The target is PurS, a subunit of bacterial phosphoribosylformylglycinamidine synthase.

Target sequence: MARVAVDVMLKPEILDPQGQAILGAIKRLGHTGVRSVRQGKHFELDVDGTLDDATLAMIEELAATLLSNPVIEDFVVRRSE

Starting minibinder sequence: GYTMEEIVEIVKNYAKDEDIYEYEQYSENSYYFKVPDKGETEEESGSKYYLVVVKKDGKIHIFEMEVSI

Modelled complex:
Amino acid sequence: MARVAVDVMLKPEILDPQGQAILGAIKRLGHTGVRSVRQGKHFELDVDGTLDDATLAMIEELAATLLSNPVIEDFVVRRSE
Amino acid sequence: GYTMEEIVEIVKNYAKDEDIYEYEQYSENSYYFKVPDKGETEEESGSKYYLVVVKKDGKIHIFEMEVSI
Repeated sequence: MARVAVDVMLKPEILDPQGQAILGAIKRLGHTGVRSVRQGKHFELDVDGTLDDATLAMIEELAATLLSNPVIEDFVVRRSE
Repeated sequence: GYTMEEIVEIVKNYAKDEDIYEYEQYSENSYYFKVPDKGETEEESGSKYYLVVVKKDGKIHIFEMEVSI
């Protein structure tokens, strides 16, 4: 059994409207020290057996095509062991 | 590349009957267009955006984004 984490964030050049709304809410609560907010997605995949090259390639493909949109997002795949 | 006027026309054709009233260029290749919710005037309501990304090969990608909090 292996665990793989996939983190997905909008590319830096893409404005995050959800992050902007959250920042506005923080300011309305009276907090002035937060300069920016960006929201992302975190996925944890439990994979049977060991992570071989074919399984990692499959997870990379899922991250690139299903879990993220490559036009606007970047992803990082990490082993949690 | 595309002018802002060309991008606006492309988004209006894509959005059809929606009013698009606020737009800006965020980076060299991305543009944002705000659409007010029908009957909504308050920022605390959900808001809809179109994001336009122009790739180096000239291909245009349009994304519908919603915000809620």

Nothing was measured in a lab: every structure and every effect on binding came from computer prediction.

## Step 1: Valine in the first strand

The binder swap Y26V was predicted to weaken binding. In the starting design, which served as the first parent sequence, Y26 lay against target loop residues E13, I14 and L15. With valine there, the binder could not be placed reliably on the target. A short, branched side chain probably could not cover the stretch of loop that the aromatic ring had spanned.

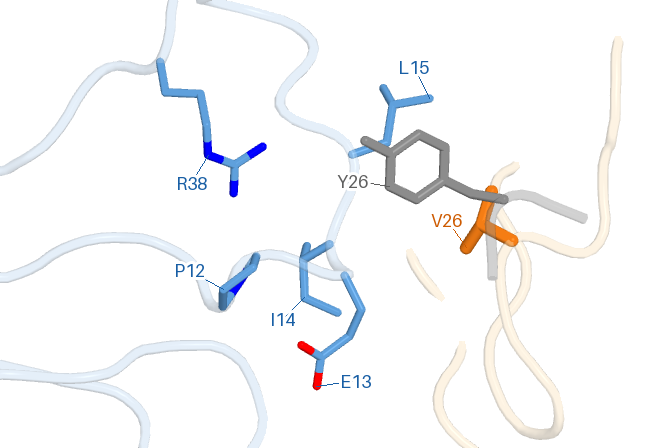
Y26V beside target E13, I14 and L15, with the old side chain gray, the new one orange and target residues blue. Only one of the repeated predictions is pictured each time, with dashes for its possible hydrogen bonds; some don't hold up in repeat predictions, and the text doesn't count them.

## Step 2: Positions 24 and 69

E24L and I69W were tried together, and predicted binding was weaker. Binder E24 had only grazed target L15, while the terminal I69 had rested on A21 and I22 of a target helix. The variant's docking was uncertain. Tryptophan may have been too bulky for that helical patch, but its effect could not be separated from that of E24L.

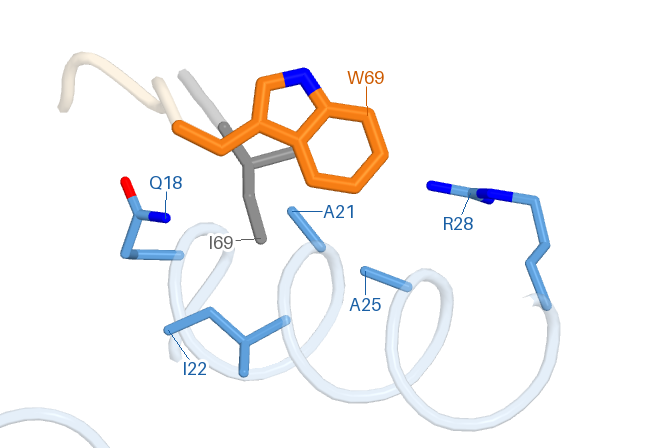
I69W near target Q18, A21, I22 and A25.

## Step 3: A proline and a leucine

The predicted effect of Y26P with K55L was negative. Binder K55 had made only glancing contact with target V71, and no dependable complex emerged after the swaps. Proline removed the ring that had covered target E13 through L15, and it lacks the backbone NH used in strand pairing. As with valine, losing the tyrosine was a plausible cause.

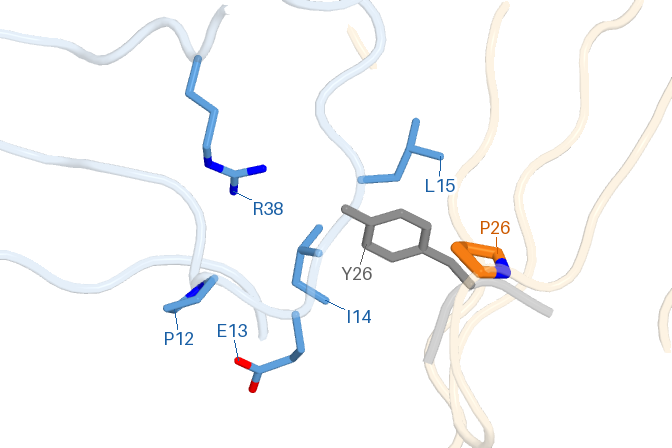
Y26P alongside target P12, E13, I14 and L15.

## Step 4: Aromatics at 32 and 56

A design carrying Y32W and K56Y was predicted to bind more tightly. In the binder's second strand, Y32 had touched target I14 and L15 and hydrogen-bonded to the L15 backbone. W32 kept only the packing against L15, but binder Y49 now reached target L15, and binder L51 met target P17.

The larger ring may have rearranged its neighbours into a better nonpolar fit. Position 56 had no lasting target contact before or after, though an indirect contribution remained possible. Both swaps entered the parent sequence.

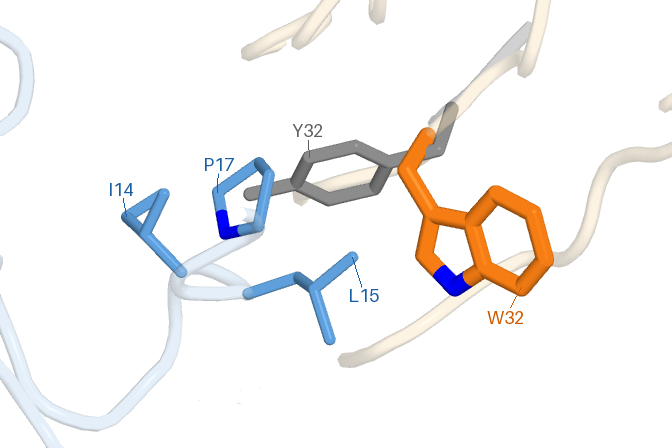
Y32W with target I14, L15 and P17.

## Step 5: Larger side chains at 30 and 51

Combining S30R with L51F made predicted binding much weaker. Binder S30 had hydrogen-bonded to the backbone of target E13, and L51 had sat against target P17. The variant had no trustworthy bound arrangement to inspect. Both replacements added bulk, so either could have crowded the target surface.

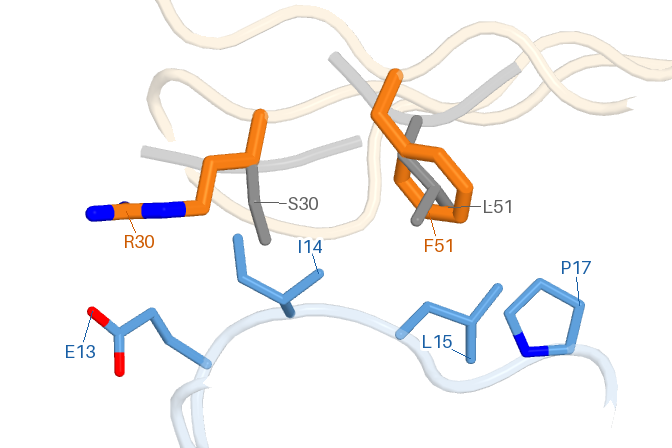
L51F and S30R near target E13, I14, L15 and P17.

## Step 6: Positions 29, 32 and 49

N29H, W32F and Y49M together were predicted to weaken binding greatly. F32 still touched target L15 and also reached P17, but M49 lost the tyrosine's hold on both residues. Binder L51 came away from target P17 too, and H29 did not keep the asparagine's faint contact with target E13. Thinner coverage of the L15 and P17 patch was a likely explanation, although no swap was tested alone.

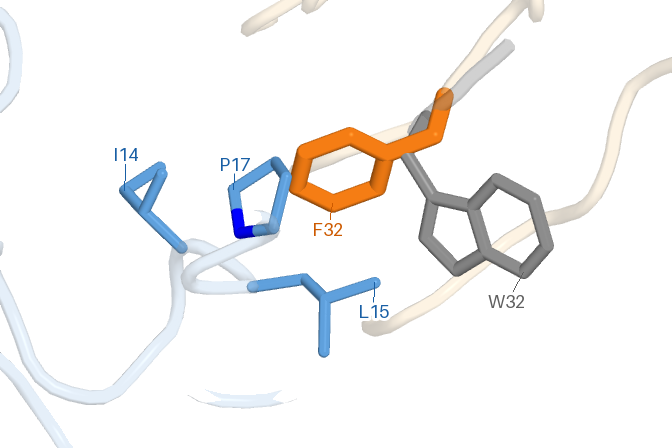
W32F beside target I14, L15 and P17.

## Step 7: Positions 26, 57 and 65

Y26V returned, now with D57N and M65F, and the predicted effect was strongly negative. Binder M65 had leaned on target P17, while D57 had made no consistent contact. The new complex was too uncertain to interpret. Because Y26V alone had been unfavorable in step 1, this step said little about the other two swaps.

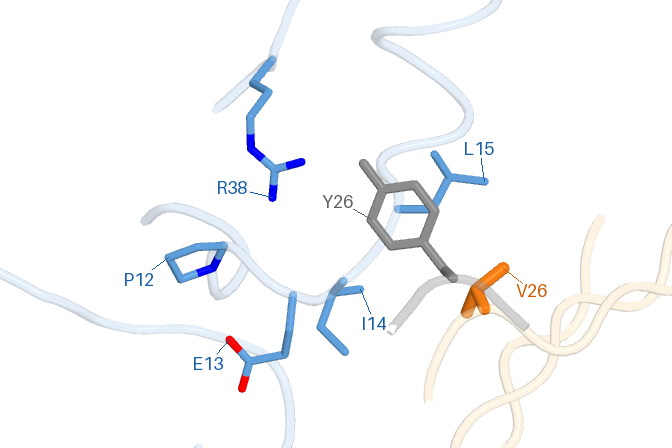
Y26V with target P12 through L15 and R38.

## Step 8: Swaps across three strands

With S30D, L51V and F63L, the design was predicted to bind far more weakly. F63, in the binder's fourth strand, had covered N69, V71 and I72 in a second target loop. No convincing placement was found for the variant. Shrinking residues 51 and 63 may have left gaps in the nonpolar packing, while aspartate at 30 put a negative charge where serine had bonded to the backbone of target E13.

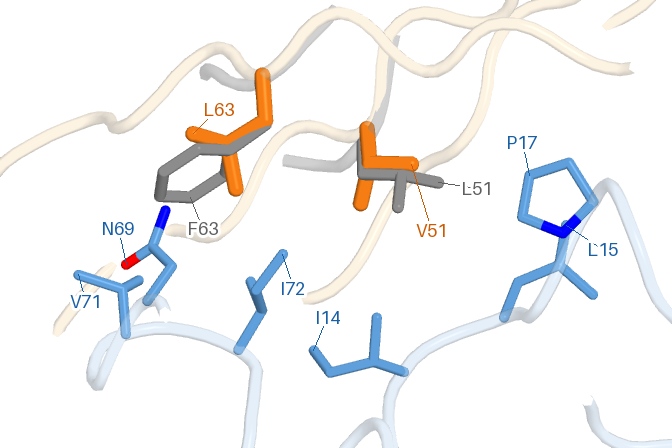
F63L and L51V among target I14, P17, N69, V71 and I72.

## Step 9: Positions 30 and 63

Predicted binding was much weaker after S30N and F63P. The serine's bond to target E13 and the ring's packing around target V71 were both at stake, and the prediction did not settle on a bound position. Proline could have distorted the fourth strand as well as removing the ring, so the asparagine's share was unclear.

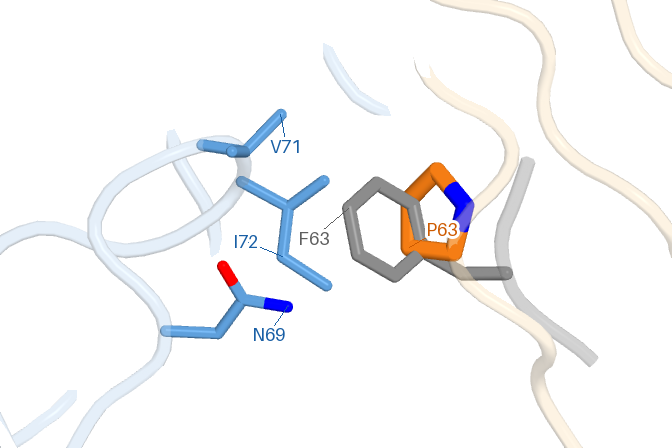
F63P facing target N69, V71 and I72.

## Step 10: Two histidines and a leucine

The set N29H, V53H and M65L had a large negative predicted effect. In the parent sequence, N29 had brushed target E13, V53 had met target V71, and M65 had met target P17. The variant's contacts could not be read with confidence. One possibility was that a larger, more polar histidine fitted poorly where two valines had packed together.

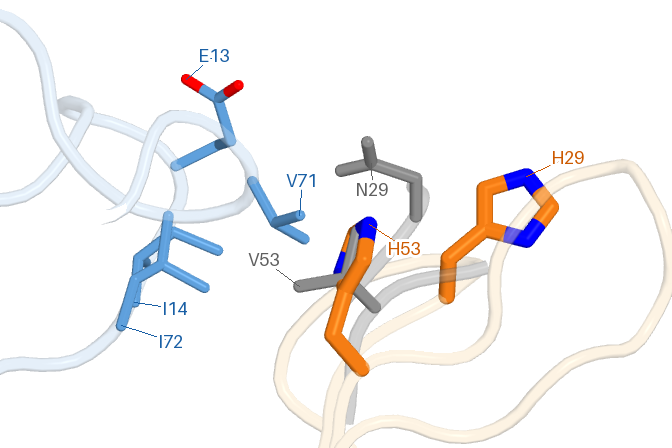
V53H and N29H with target E13, I14, V71 and I72.

## Step 11: Glutamate at 30

S30E on its own was predicted to weaken binding sharply. The hydrogen bond to the backbone of target E13 gave way to one with the L15 backbone, along with packing on target I14. Binder Y26 lost target E13 and I14, and binder S27 lost its own bond to the E13 backbone.

New contacts from binder W32 to target P17 and from binder L51 to target I72 did not compensate. This isolated swap suggested that a small serine let the target loop sit close to several binder residues at once.

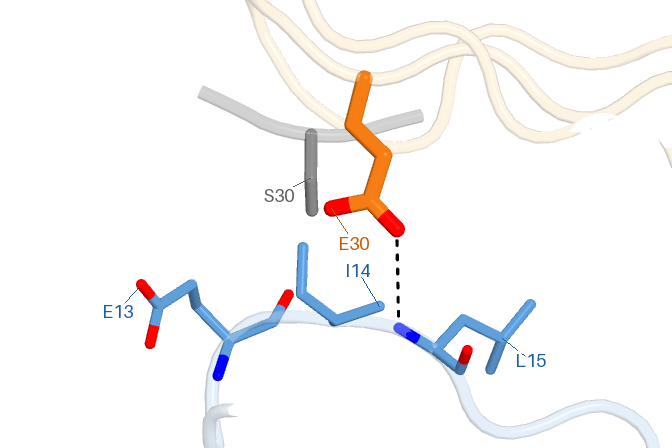
S30E next to target E13, I14 and L15.

## Step 12: Positions 30, 65 and 68

The variant with S30I, M65L and S68T was predicted to bind much more weakly. L65 stayed on target P17, and T68 kept the backbone hydrogen bond to target Q18 while adding another. I30 packed against target E13 and I14 but lacked the serine's hydrogen bond. Meanwhile, binder S27 let go of target E13, and binder Y26 of target I14. The resemblance to step 11 pointed toward position 30, without proving it responsible.

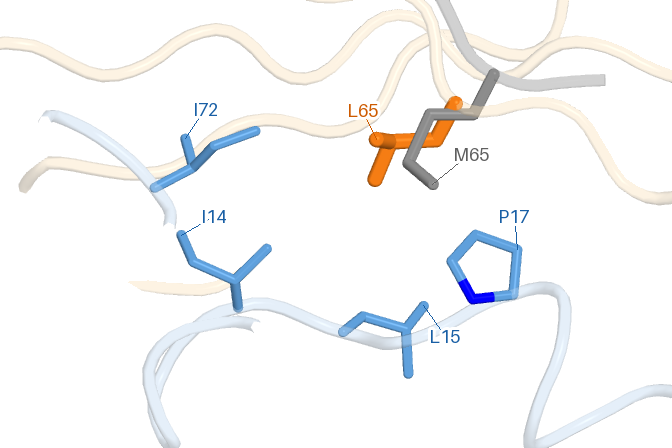
M65L near target I14, L15, P17 and I72.

## Step 13: Leucine in the third strand

The single swap V52L was predicted to strengthen binding. V52 had made no stable target contact, whereas L52 packed against target P17. Binder Y50 took over target L15 and P17 from Y49, binder L51 left P17, and binder V54 gained target V71.

Neighbouring side chains in a strand point in opposite directions, so this handover suggested that the modelled strand had slipped by one residue. The benefit may therefore have involved the whole strand. V52L was carried into the parent sequence.

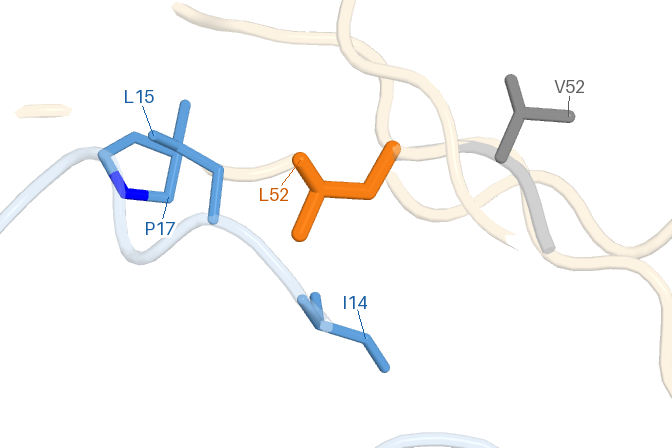
V52L with target I14, L15 and P17.

## Step 14: Leucine at 61

H61L gave weaker predicted binding. Leucine touched target V71 just as histidine had, but binder V54 lost its contact with that valine. The flat histidine ring may have suited the local packing better, even though leucine was the more hydrophobic partner.

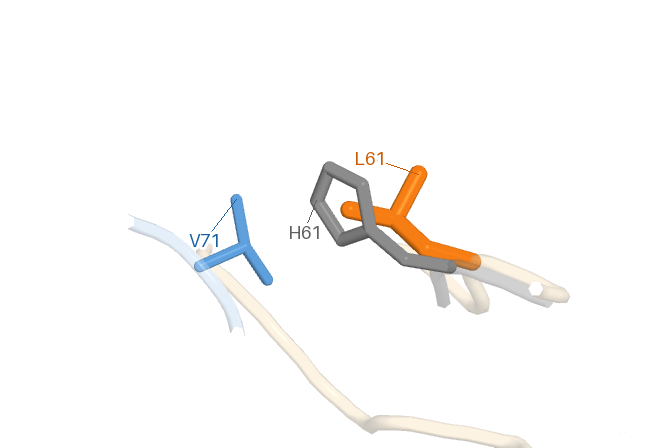
H61L beside target V71.

## Step 15: Charges at 27 and 68

The predicted effect of pairing S27E with S68R was strongly negative. R68 preserved the hydrogen bond to target Q18, which used the binder's backbone. E27 still lay against target E13 but no longer bonded to its backbone. Losing the serine hydroxyl and bringing two glutamates together offered a reasonable explanation, though the arginine could also have contributed.

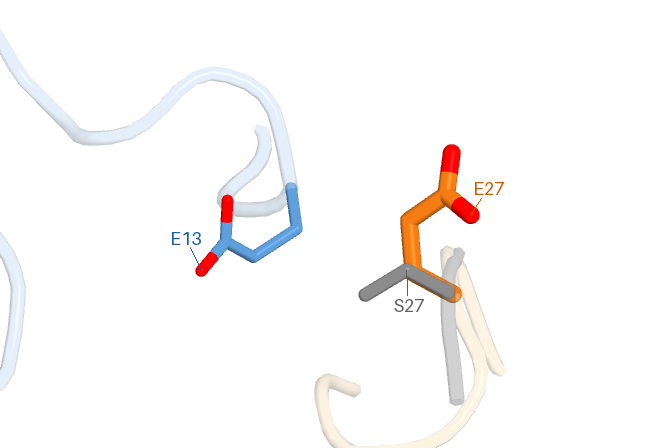
S27E next to target E13.

## Step 16: Positions 36, 65 and 68

P36K, M65K and S68H together made predicted binding stronger. Position 36 remained without a regular target contact, K65 packed on target P17 as methionine had, presumably through its hydrocarbon stem, and H68 retained the backbone bond to target Q18.

In the binder's third strand, Y49 regained target L15 and P17 and L51 regained P17, while Y50 and L52 withdrew. Since this largely undid the handover of step 13, the contacts did not clearly explain the gain. All three swaps joined the parent sequence.

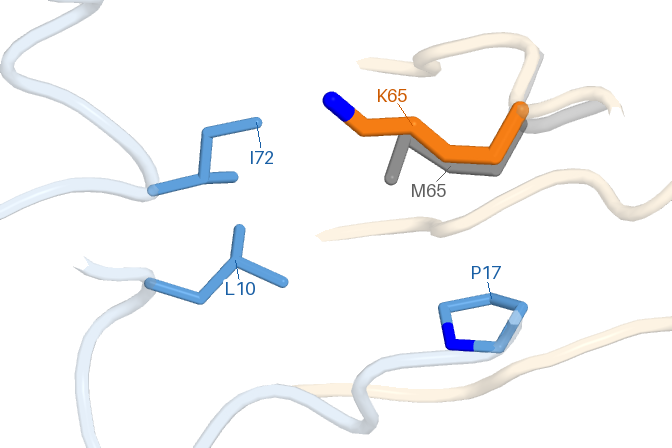
M65K with target L10, P17 and I72.

## Step 17: Positions 27, 65 and 69

Introducing S27Y, K65H and I69S was predicted to weaken binding substantially. Y27 touched target E13 without the serine's hydrogen bond, H65 stayed on target P17, and S69 gave up the isoleucine's packing on target A21 and I22. The binder shifted, with its Y49 and L51 disengaging as its Y50 met target P17 and its Y56 met target V71. Loosening the hold on both the loop and the helix may have allowed that movement.

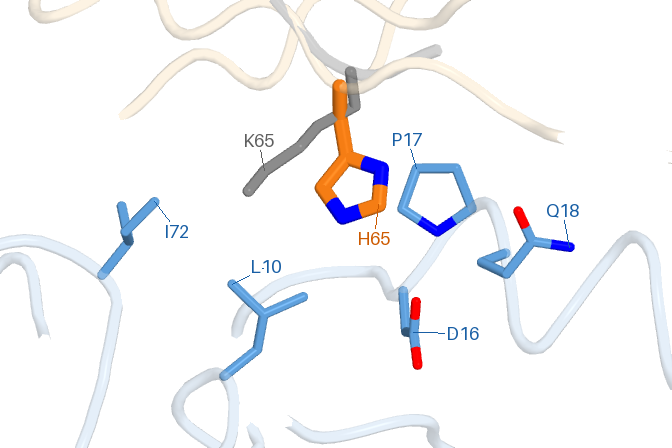
K65H near target D16, P17, Q18 and I72.

## Step 18: Arginine in the tail

With V67R alone, the design was predicted to bind far more weakly. Valine had nestled against P17, Q18 and A21 of the target helix, but arginine kept only A21. The binder moved, taking its Y49 off target L15 and P17 and its L51 off P17. A long, charged side chain apparently could not fill the spot that had held a compact, nonpolar one.

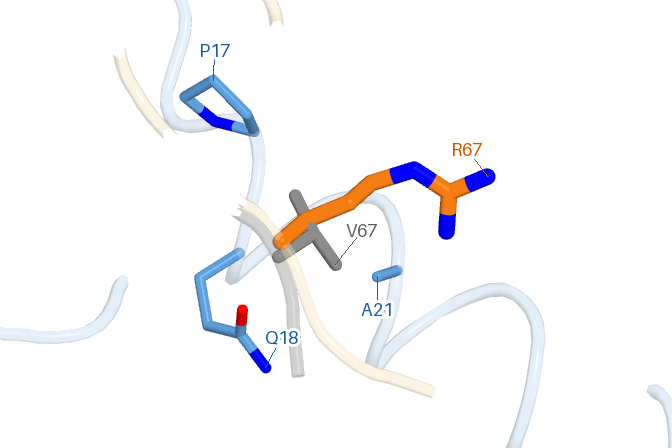
V67R beside target P17, Q18 and A21.

## Step 19: Serine in a loop

T41S left predicted binding essentially unchanged. Neither threonine nor serine at this binder loop position made lasting contact with the target, consistent with a conservative swap outside the interface. The parent sequence kept T41.

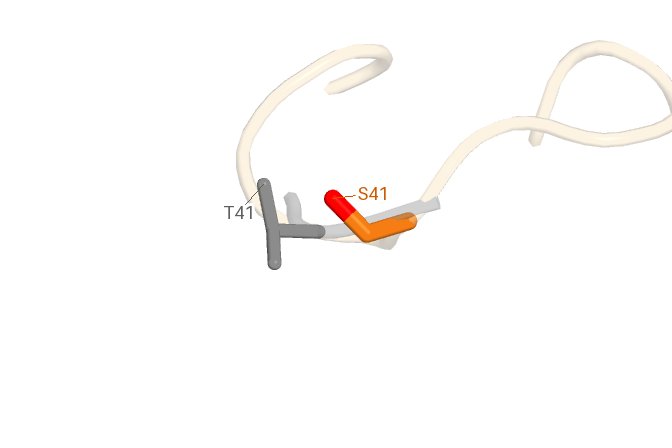
T41S, with no target residue near enough to be drawn.

## The resulting design and what PurS wants

The best design overall came from step 16: GYTMEEIVEIVKNYAKDEDIYEYEQYSENSYWFKVKDKGETEEESGSKYYLLVVKYDGKIHIFEKEVHI

It carried Y32W, P36K, V52L, K56Y, M65K and S68H. It was predicted to bind much more tightly than the starting design, and its interface was modelled with confidence.

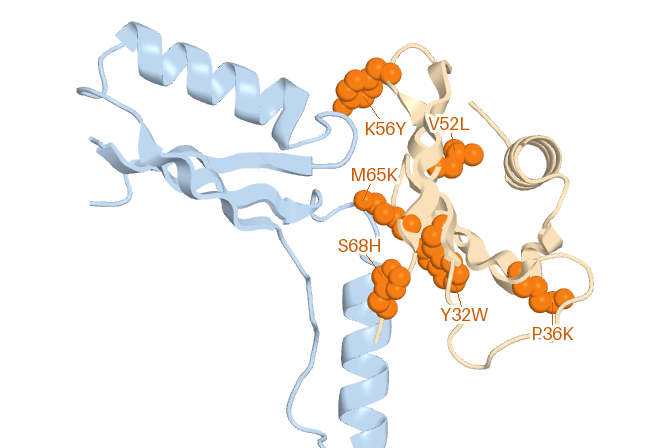
The whole final complex, with the target pale blue, the binder pale orange and side chains that differ from the start as orange spheres.

Along the target loop from E13 to L15, the predictions favored aromatic cover from binder Y26 and W32, with small serines at 27 and 30 bonding to the backbone of target E13. Every design that replaced either serine fared much worse, although only S30E was tested alone.

Around target L15 and P17, they favored tyrosine and leucine from the binder's third strand, Y49 and L51 in the final design, with K65 also resting on P17. The target helix was best matched by branched, nonpolar binder residues at 67 and 69. Binder position 68 bonded to target Q18 through its backbone with every side chain tried. At the target's N69, V71 and I72, the preferred binder residues remained a compact V53 and the rings of H61 and F63.

The clearest swaps to avoid, each predicted to weaken binding by itself, were Y26V, S30E, H61L and V67R. Combined swaps also argued, less directly, against proline in the contacting strands and against trimming the binder's aromatic side chains. Overall, the predictions favored a binder that covered the target's nonpolar patches while keeping its hydrogen bonds to the backbone of target E13.